# Fitting a nanobody to a bacterial PH domain-containing protein

The target, a PH domain-containing protein from Pseudomonadota: MEKPLIVTLEAAFAGFTFLPWFAWASNSLNPKLILHADHVEYRVLRTRTRPYGEIARVDYRKAPGTENVVLEFHGAKTTFIANTGLVRRAREAITLLHQQGCPLSERAQALLLPSGP

The starting binder, a nanobody: DVQLVESGGGLVQPGGSLRLSCAASGRTFSTNAMGWFRQAPGKEREFIGAISLVLGSTYYALSEKGRFTISRDNSKNTLYLQMNSLRPEDTAVYYCAAFELLEDEDDFIGYWGQGTLVTVSS

A model of the two together, with the target as the first chain:
């Protein structure tokens, strides 16, 4: 990819891998998820970057009013959660993450199927 | 560096109520979340609910929806678990936990209390 994908977010959250629905921090003012050519850039409290190879799993979680892309990282027990607000934004981000070789959960894979949600 | 002491357990009849307390001491300013867990004899430890000490928001396991309430008193460094409509299957040792993020925010240290026994029996 020659241009980064700037994913529009309604909010970002920090969670724990062992508590999938729990957030210990959030940012609705200036959240960030940017998919660069060889790394992801994201923010809940501070801006962080990681090569795509450090992403252990990409998940998709939907709740009323939210469309969430979840990043889990190798060796980390904390997670990044991006509420995109729209399924098309979540699908676009997950598609690119998949193209970069990131492992997808069953829910994330289902979102990319032609008959998926 | 964080010590947690649960109290308030005991014997209660089905349908009854009980409030558990968790007194936190030590380096509590560094913890980002606290929660309640339980373990019945012969079973794995079960998550009940948690509170973010940064956001103040609470989250509960689906199985406990509507019966249990987590609250805290920051002035006393105390976390509470209010349990209502108790059932015999709620019999367990109840544990308080606190989670301190490590410097890079990728990992955490979990601190655990010794537990308080709740027995629900007619």
């Amino acid at each position: 990819m020659e241009k980064p994908l700037i994913v529009t977010l309604e909010a970002a959250f920090a969670g724990f891998t062992f508590l999938p629905w729990f957030a210990w921090a959030s940012n609705s003012l200036n959240p960030k998820l940017i998919l660069h050519a060889d790394h992801v850039e994201y923010r809940v409290l501070r801006t962080r970057t990681r090569p795509y190879g450090e992403i252990a799993r990409v998940d998709y979680r939907k709740a009323p009013g939210t469309e969430n892309v979840v990043l889990e990282f190798h060796g980390a027990k904390t997670t990044f959660i991006a509420n995109t607000g729209l399924v098309r934004r979540a699908r676009e981000a997950i598609t690119l993450l998949h193209q970069q070789g990131c492992p997808l959960s069953e829910r994330a894979q289902a979102l990319l199927l032609p008959s998926g949600p | 560096d964080v010590q947690l002491v649960e109290s308030g357990g005991g014997l209660v009849q089905p349908g009854g109520s009980l409030r558990l307390s968790c007194a936190a001491s030590g380096r509590t300013f560094s913890t980002n979340a606290m929660g309640w867990f339980r373990q019945a004899p012969g079973k794995e430890r079960e998550f009940i609910g948690a509170i973010s000490l940064v956001l103040g928001s609470t989250y509960y396991a689906l199985s406990e929806k509507g019966r249990f309430t987590i609250s805290r008193d920051n002035s006393k460094n105390t976390l509470y678990l209010q349990m209502n409509s108790l059932r015999p299957e709620d019999t367990a040792v109840y544990y308080c936990a606190a989670f301190e993020l490590l410097e890079d925010e990728d990992d955490f240290i979990g601190y655990w209390g010794q537990g308080t026994l709740v027995t629900v029996s007619s």

The site has two kinds of surface. The target's F16, F18, L19, W21, F22 and W24 form a greasy, largely aromatic patch, met by all three of the nanobody's binding loops (CDR1, CDR2 and CDR3). The target's R48, R50 and K77 form a basic patch, met by an acidic stretch of CDR3.

Every structure here is predicted, and every verdict on binding is computed rather than measured. Numbering runs sequentially along each chain and follows no antibody scheme. Each design makes two replacements in the template, meaning the best binder so far.

## The aromatic patch

The predicted effect of N32A with Y59L, judged against the starting nanobody, is an improvement. In CDR1, N32 only grazes the target's W24, whereas alanine packs against it. In CDR2, leucine keeps tyrosine's contacts with target W21 and F22. Elsewhere, binder L55 reaches target A23, binder F99 reaches target F16, and binder D104 gains a backbone hydrogen bond to target R46. A closer nonpolar fit may explain the gain. Both replacements enter the template.

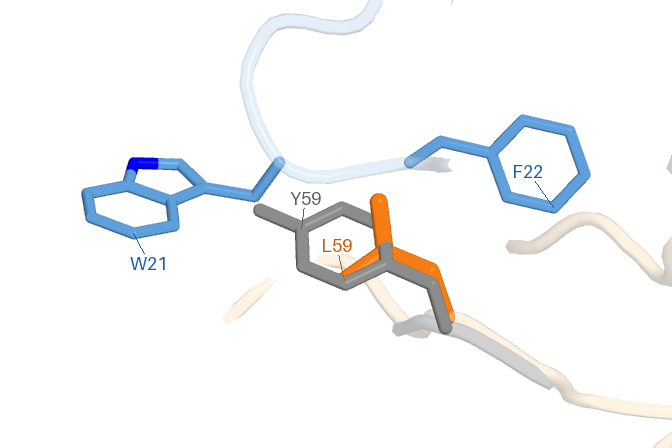
Y59L beside target W21 and F22, with the old side chain gray, the new one orange and the target's residues blue. Throughout, dashed lines are the polar contacts of just the one model drawn; the description keeps to bonds found in a majority of the models.

Next come F99V and F108E in CDR3, and predicted binding worsens sharply. In the template, both phenylalanines lie against target F16 and F18, and F108 also meets target K77. The variant cannot be placed reliably, plausibly because a small side chain and a charged one dismantle this aromatic cluster.

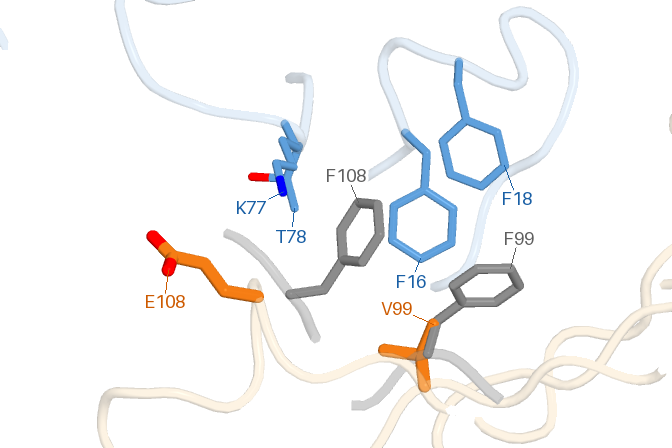
F108E and F99V, laid onto the template's pose, with target F16, F18, K77 and T78.

## CDR3 and the basic patch

The modelled interaction of the E105V, D106Y variant loses much of the template's strength. Tyrosine rests against target R50 but gives up aspartate's salt bridges to R48 and R50 and its backbone pairing with K77 and T78. Valine makes no lasting contact, where E105 has a backbone hydrogen bond to target T78, and binder D104 loses its bonds too. Removing negative charge probably loosens the whole stretch.

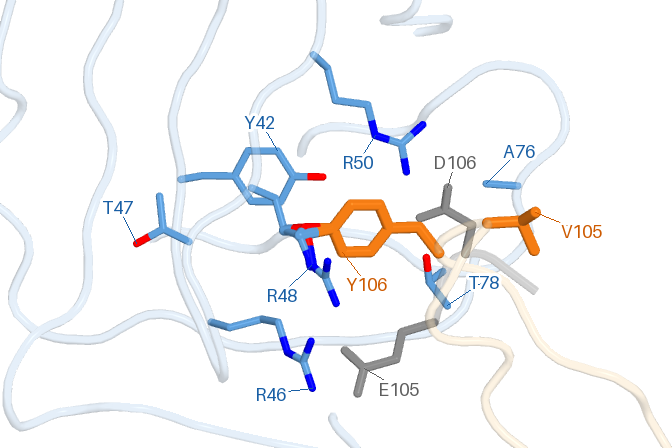
D106Y and E105V among target residues including R46, R48, R50 and T78.

## Around the target's W24

For L55I with E103P, the computed verdict is an improved binder. Isoleucine keeps leucine's packing against target W24 and A25 but leaves A23 and S26, while binder S57 gains a hydrogen bond to the backbone of target A23. Binder position 103 only brushes target R46, before and after. Proline may stiffen CDR3, or the new bond may help. Both replacements are carried forward.

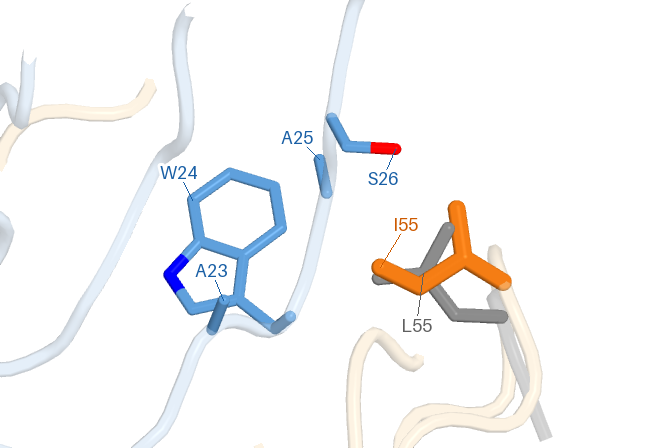
L55I beside target A23, W24, A25 and S26.

With A32N and S57T, binding is expected to decrease relative to the template. Threonine preserves serine's hydrogen bond to target A23, but the restored asparagine again hardly reaches target W24. Binder F99 loses target F16, and binder D104 and D106 each lose a backbone hydrogen bond. This partly reverses the first design's gains, which casts suspicion on position 32 without clearing S57T.

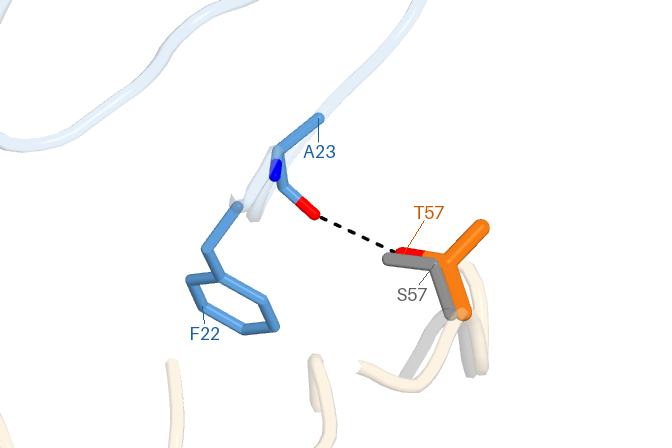
S57T next to target F22 and A23.

For the A33L, L101W variant, predicted affinity falls steeply. The template's A33 sits against target F16 and F22, and its L101 against target W24. Both replacements stay hydrophobic but add bulk, and no dependable binding arrangement emerges. At least one of these positions probably lacks the room.

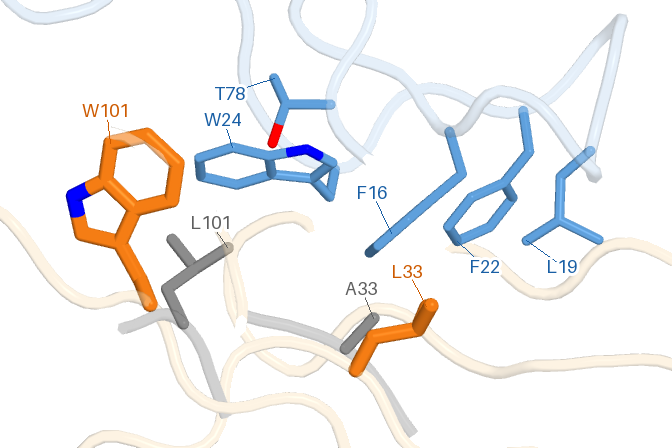
A33L and L101W with target F16, L19, F22, W24 and T78.

## CDR2 and the acidic stretch of CDR3

The computed effect of S52V with D107Y is a large reduction in binding. In the template, S52 touches target W24 and hydrogen bonds to its backbone, while D107 forms a salt bridge with target K77. Valine has no hydroxyl and tyrosine no charge. Either loss could matter, but the variant's placement is too uncertain to read new contacts.

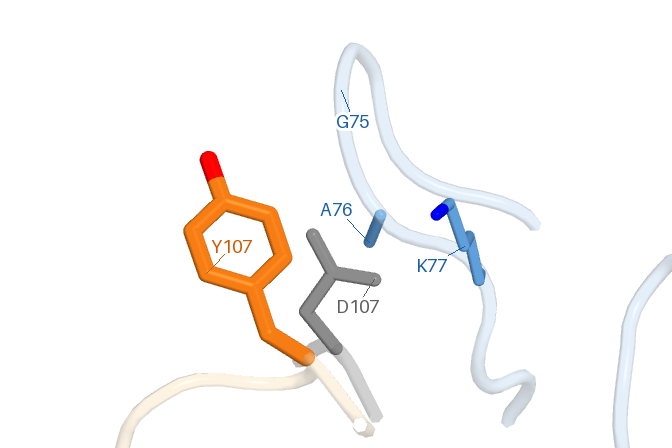
D107Y, laid onto the template's pose, near target G75, A76 and K77.

Here the replacements are D107S and G110S, and predicted binding improves. S107 still lies against target K77 but gives up the salt bridge, and position 110 has no consistent target contact in either form. Binder D104 also loses its bond to target R46. The contacts do not explain the gain, though they suggest that this salt bridge is dispensable. Both serines join the template.

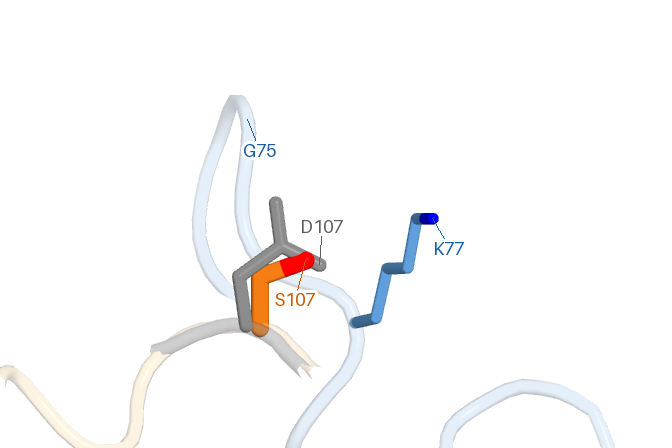
D107S beside target G75 and K77.

The modelled interaction of the D106E, S107I variant is far weaker than the template's. Glutamate retains the salt bridges to target R48 and R50 and adds a hydrogen bond to target Y42, yet the backbone pairing with K77 and T78 disappears. Residue 107 shifts from target K77 to A76, and binder S52 loses target F22. Charge alone seems insufficient: the longer acid or its bulkier neighbor may push the loop out of register.

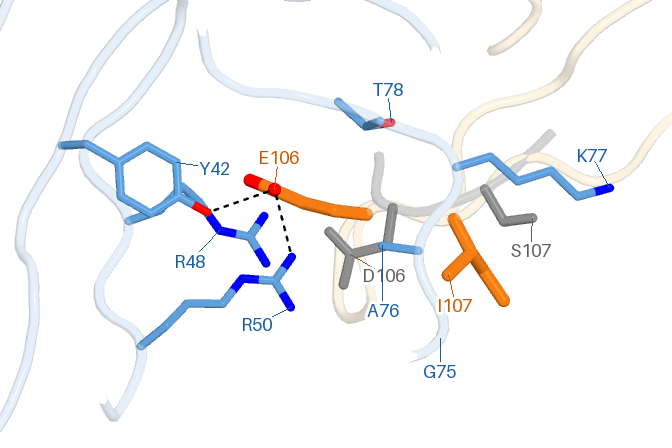
D106E and S107I among target residues including Y42, R48, R50, A76 and K77.

For I55E with E105R, the predicted verdict is an impaired binder. E55 trades packing against target W24 for hydrogen bonds to target S26, and binder S52 loses target F22. R105 keeps the backbone bond to target T78 but brings a positive charge close to target R46. Lost hydrophobic contact and repulsion are both plausible costs.

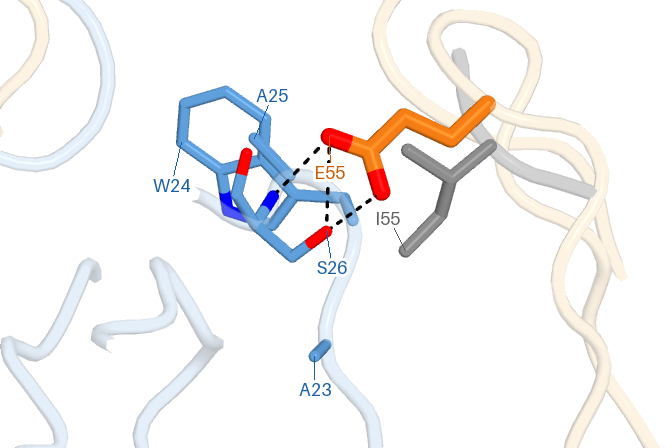
I55E alongside target A23, W24, A25 and S26.

## The target's phenylalanines

Once I51E and F108Y are in place, binding is expected to decrease. Binder position 51 only skims target F22 either way, and Y108 keeps phenylalanine's contacts with target F16, F18 and K77. These contacts leave the result unexplained, although burying a new charge or hydroxyl can be costly.

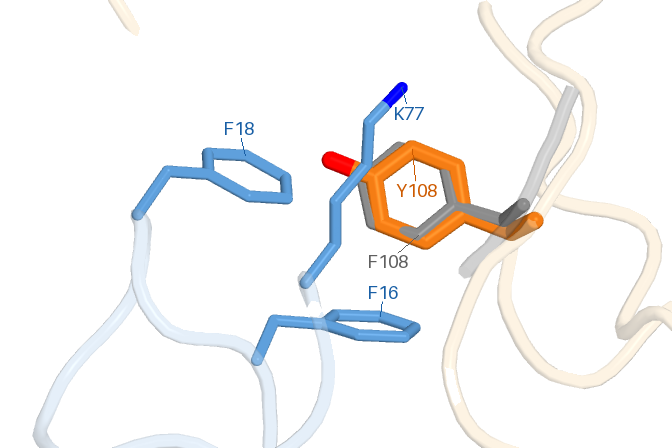
F108Y with target F16, F18 and K77.

For the S52F, S57L variant, computed affinity drops far below the template's. The two serines hydrogen bond to the target backbone, at W24 and A23 respectively. Their larger, nonpolar successors have no side-chain group for such bonds, which may be why no convincing complex is predicted.

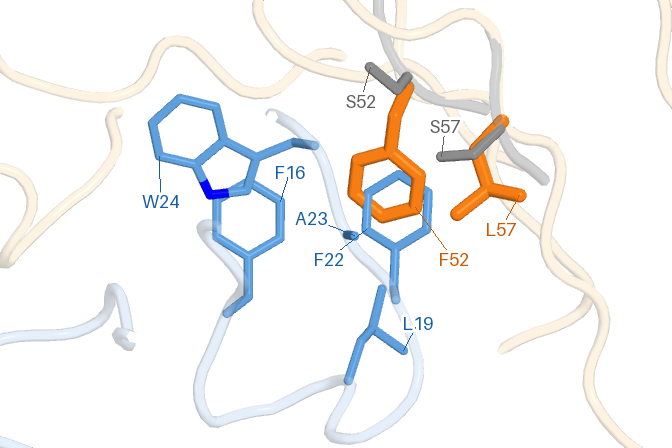
S52F and S57L, laid onto the template's pose, with target residues including F22, A23 and W24.

The predicted effect of A50W with V54W is a large loss of binding. Binder position 50 extends its reach from target F22 to F18 and L19 as well, and position 54 adds target L45 to its contact with W24. More contact need not mean a better fit, and the big rings may crowd an already snug surface.

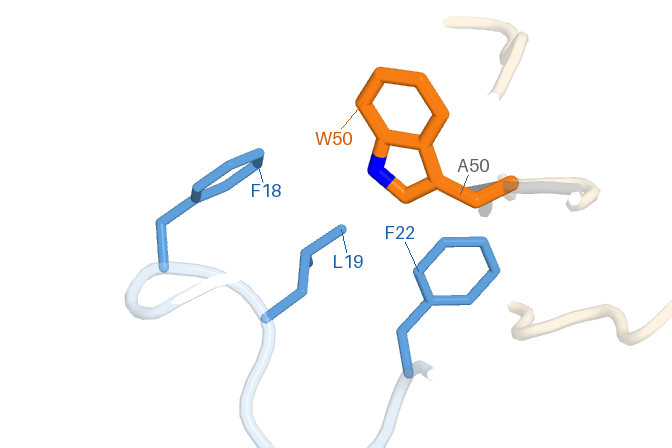
A50W beside target F18, L19 and F22.

## The target's F22 to S26 segment and R46

The next design pairs A32I with S52K, and modelled binding worsens greatly. Isoleucine keeps target W24 and adds F16. Lysine still touches target F22 and W24 but lacks serine's hydrogen bond to the backbone. Meanwhile binder A33 loses target F16, and binder I55 loses target W24 and A25, as though the larger side chains prop the loops away.

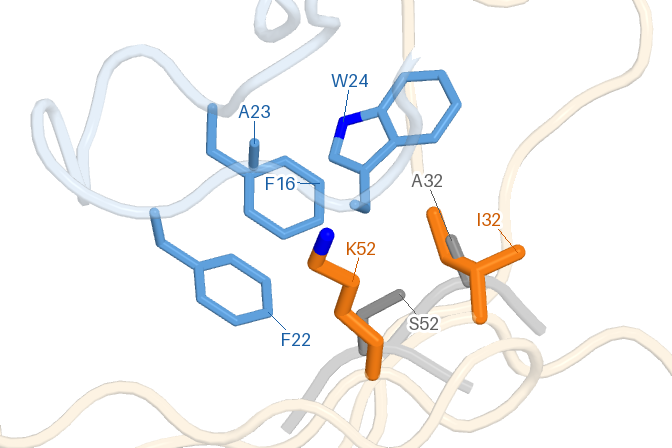
S52K and A32I with target F16, F22, A23 and W24.

The interaction of the A32Y, I55W variant is predicted to be much weaker than the template's. Tyrosine meets target W24, as alanine does. Tryptophan keeps target A25 and adds F13, A23 and S26, with a hydrogen bond to the A23 backbone, but leaves W24. Binder S52 and F99 lose target F22 and F16 respectively. The new contacts apparently fail to repay those lost on the aromatic patch.

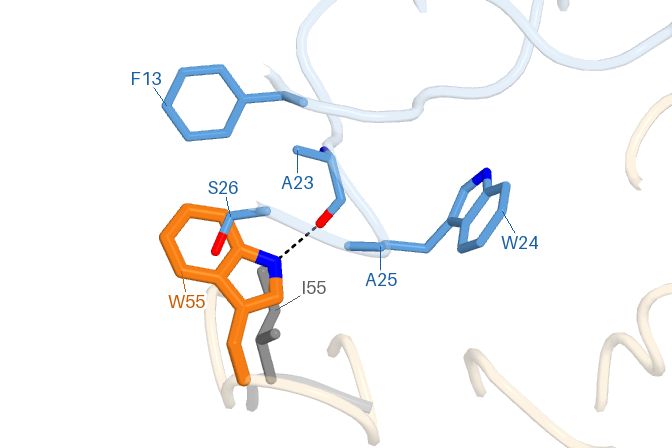
I55W with target F13, A23, W24, A25 and S26.

For S52K with E105R, the computed verdict is a severely impaired binder. The template hydrogen bonds to target W24 and T78 from these positions, while the variant has no trustworthy placement. Each replacement has appeared in a weaker design already, so the missing hydroxyl and the repulsion near target R46 may be adding up.

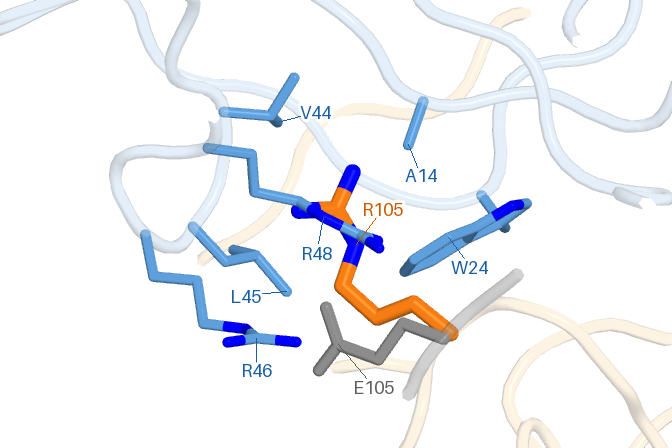
E105R near target residues including L45, R46 and R48.

## The interface as a whole

The best design is the template established by D107S and G110S, which also carries N32A, L55I, Y59L and E103P. It is predicted to bind far better than the starting nanobody, and its interface is modelled with confidence.

Its sequence: DVQLVESGGGLVQPGGSLRLSCAASGRTFSTAAMGWFRQAPGKEREFIGAISLVIGSTLYALSEKGRFTISRDNSKNTLYLQMNSLRPEDTAVYYCAAFELLPDEDSFISYWGQGTLVTVSS

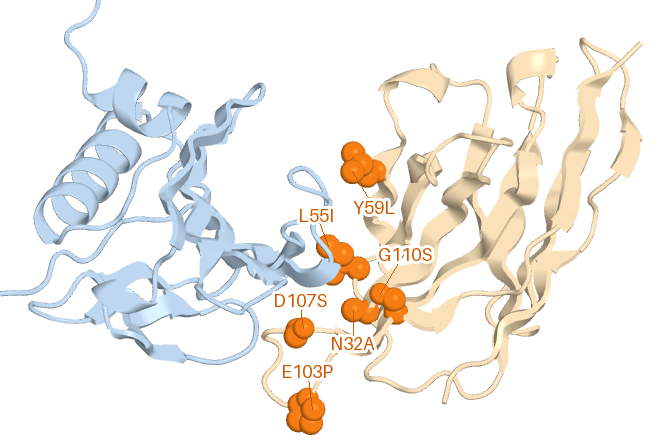
The whole final complex, with the target pale blue, the binder pale orange and the side chains that differ from the start as orange spheres.

Because the replacements come in pairs, preferences at single positions remain inferences. On the aromatic patch, the predictions favor phenylalanines at binder positions 99 and 108, against target F16 and F18. Around target F22 and W24, they favor small alanines at 32, 33 and 50 and moderate aliphatic side chains at 54, 55, 59 and 101. Binder S52 and S57 supply compact hydroxyls that bond to the target backbone, and every design replacing S52 fares far worse.

On the basic patch, the predictions favor aspartate at binder position 106, where it bridges target R48 and R50 while its backbone pairs with target K77 and T78. Serine suffices at 107, and the loop accommodates P103 and S110. The predictions argue against adding bulk to the close-fitting positions, putting charges on the aromatic patch, placing a positive residue near target R46, and giving up CDR3's backbone pairing for extra side-chain contacts.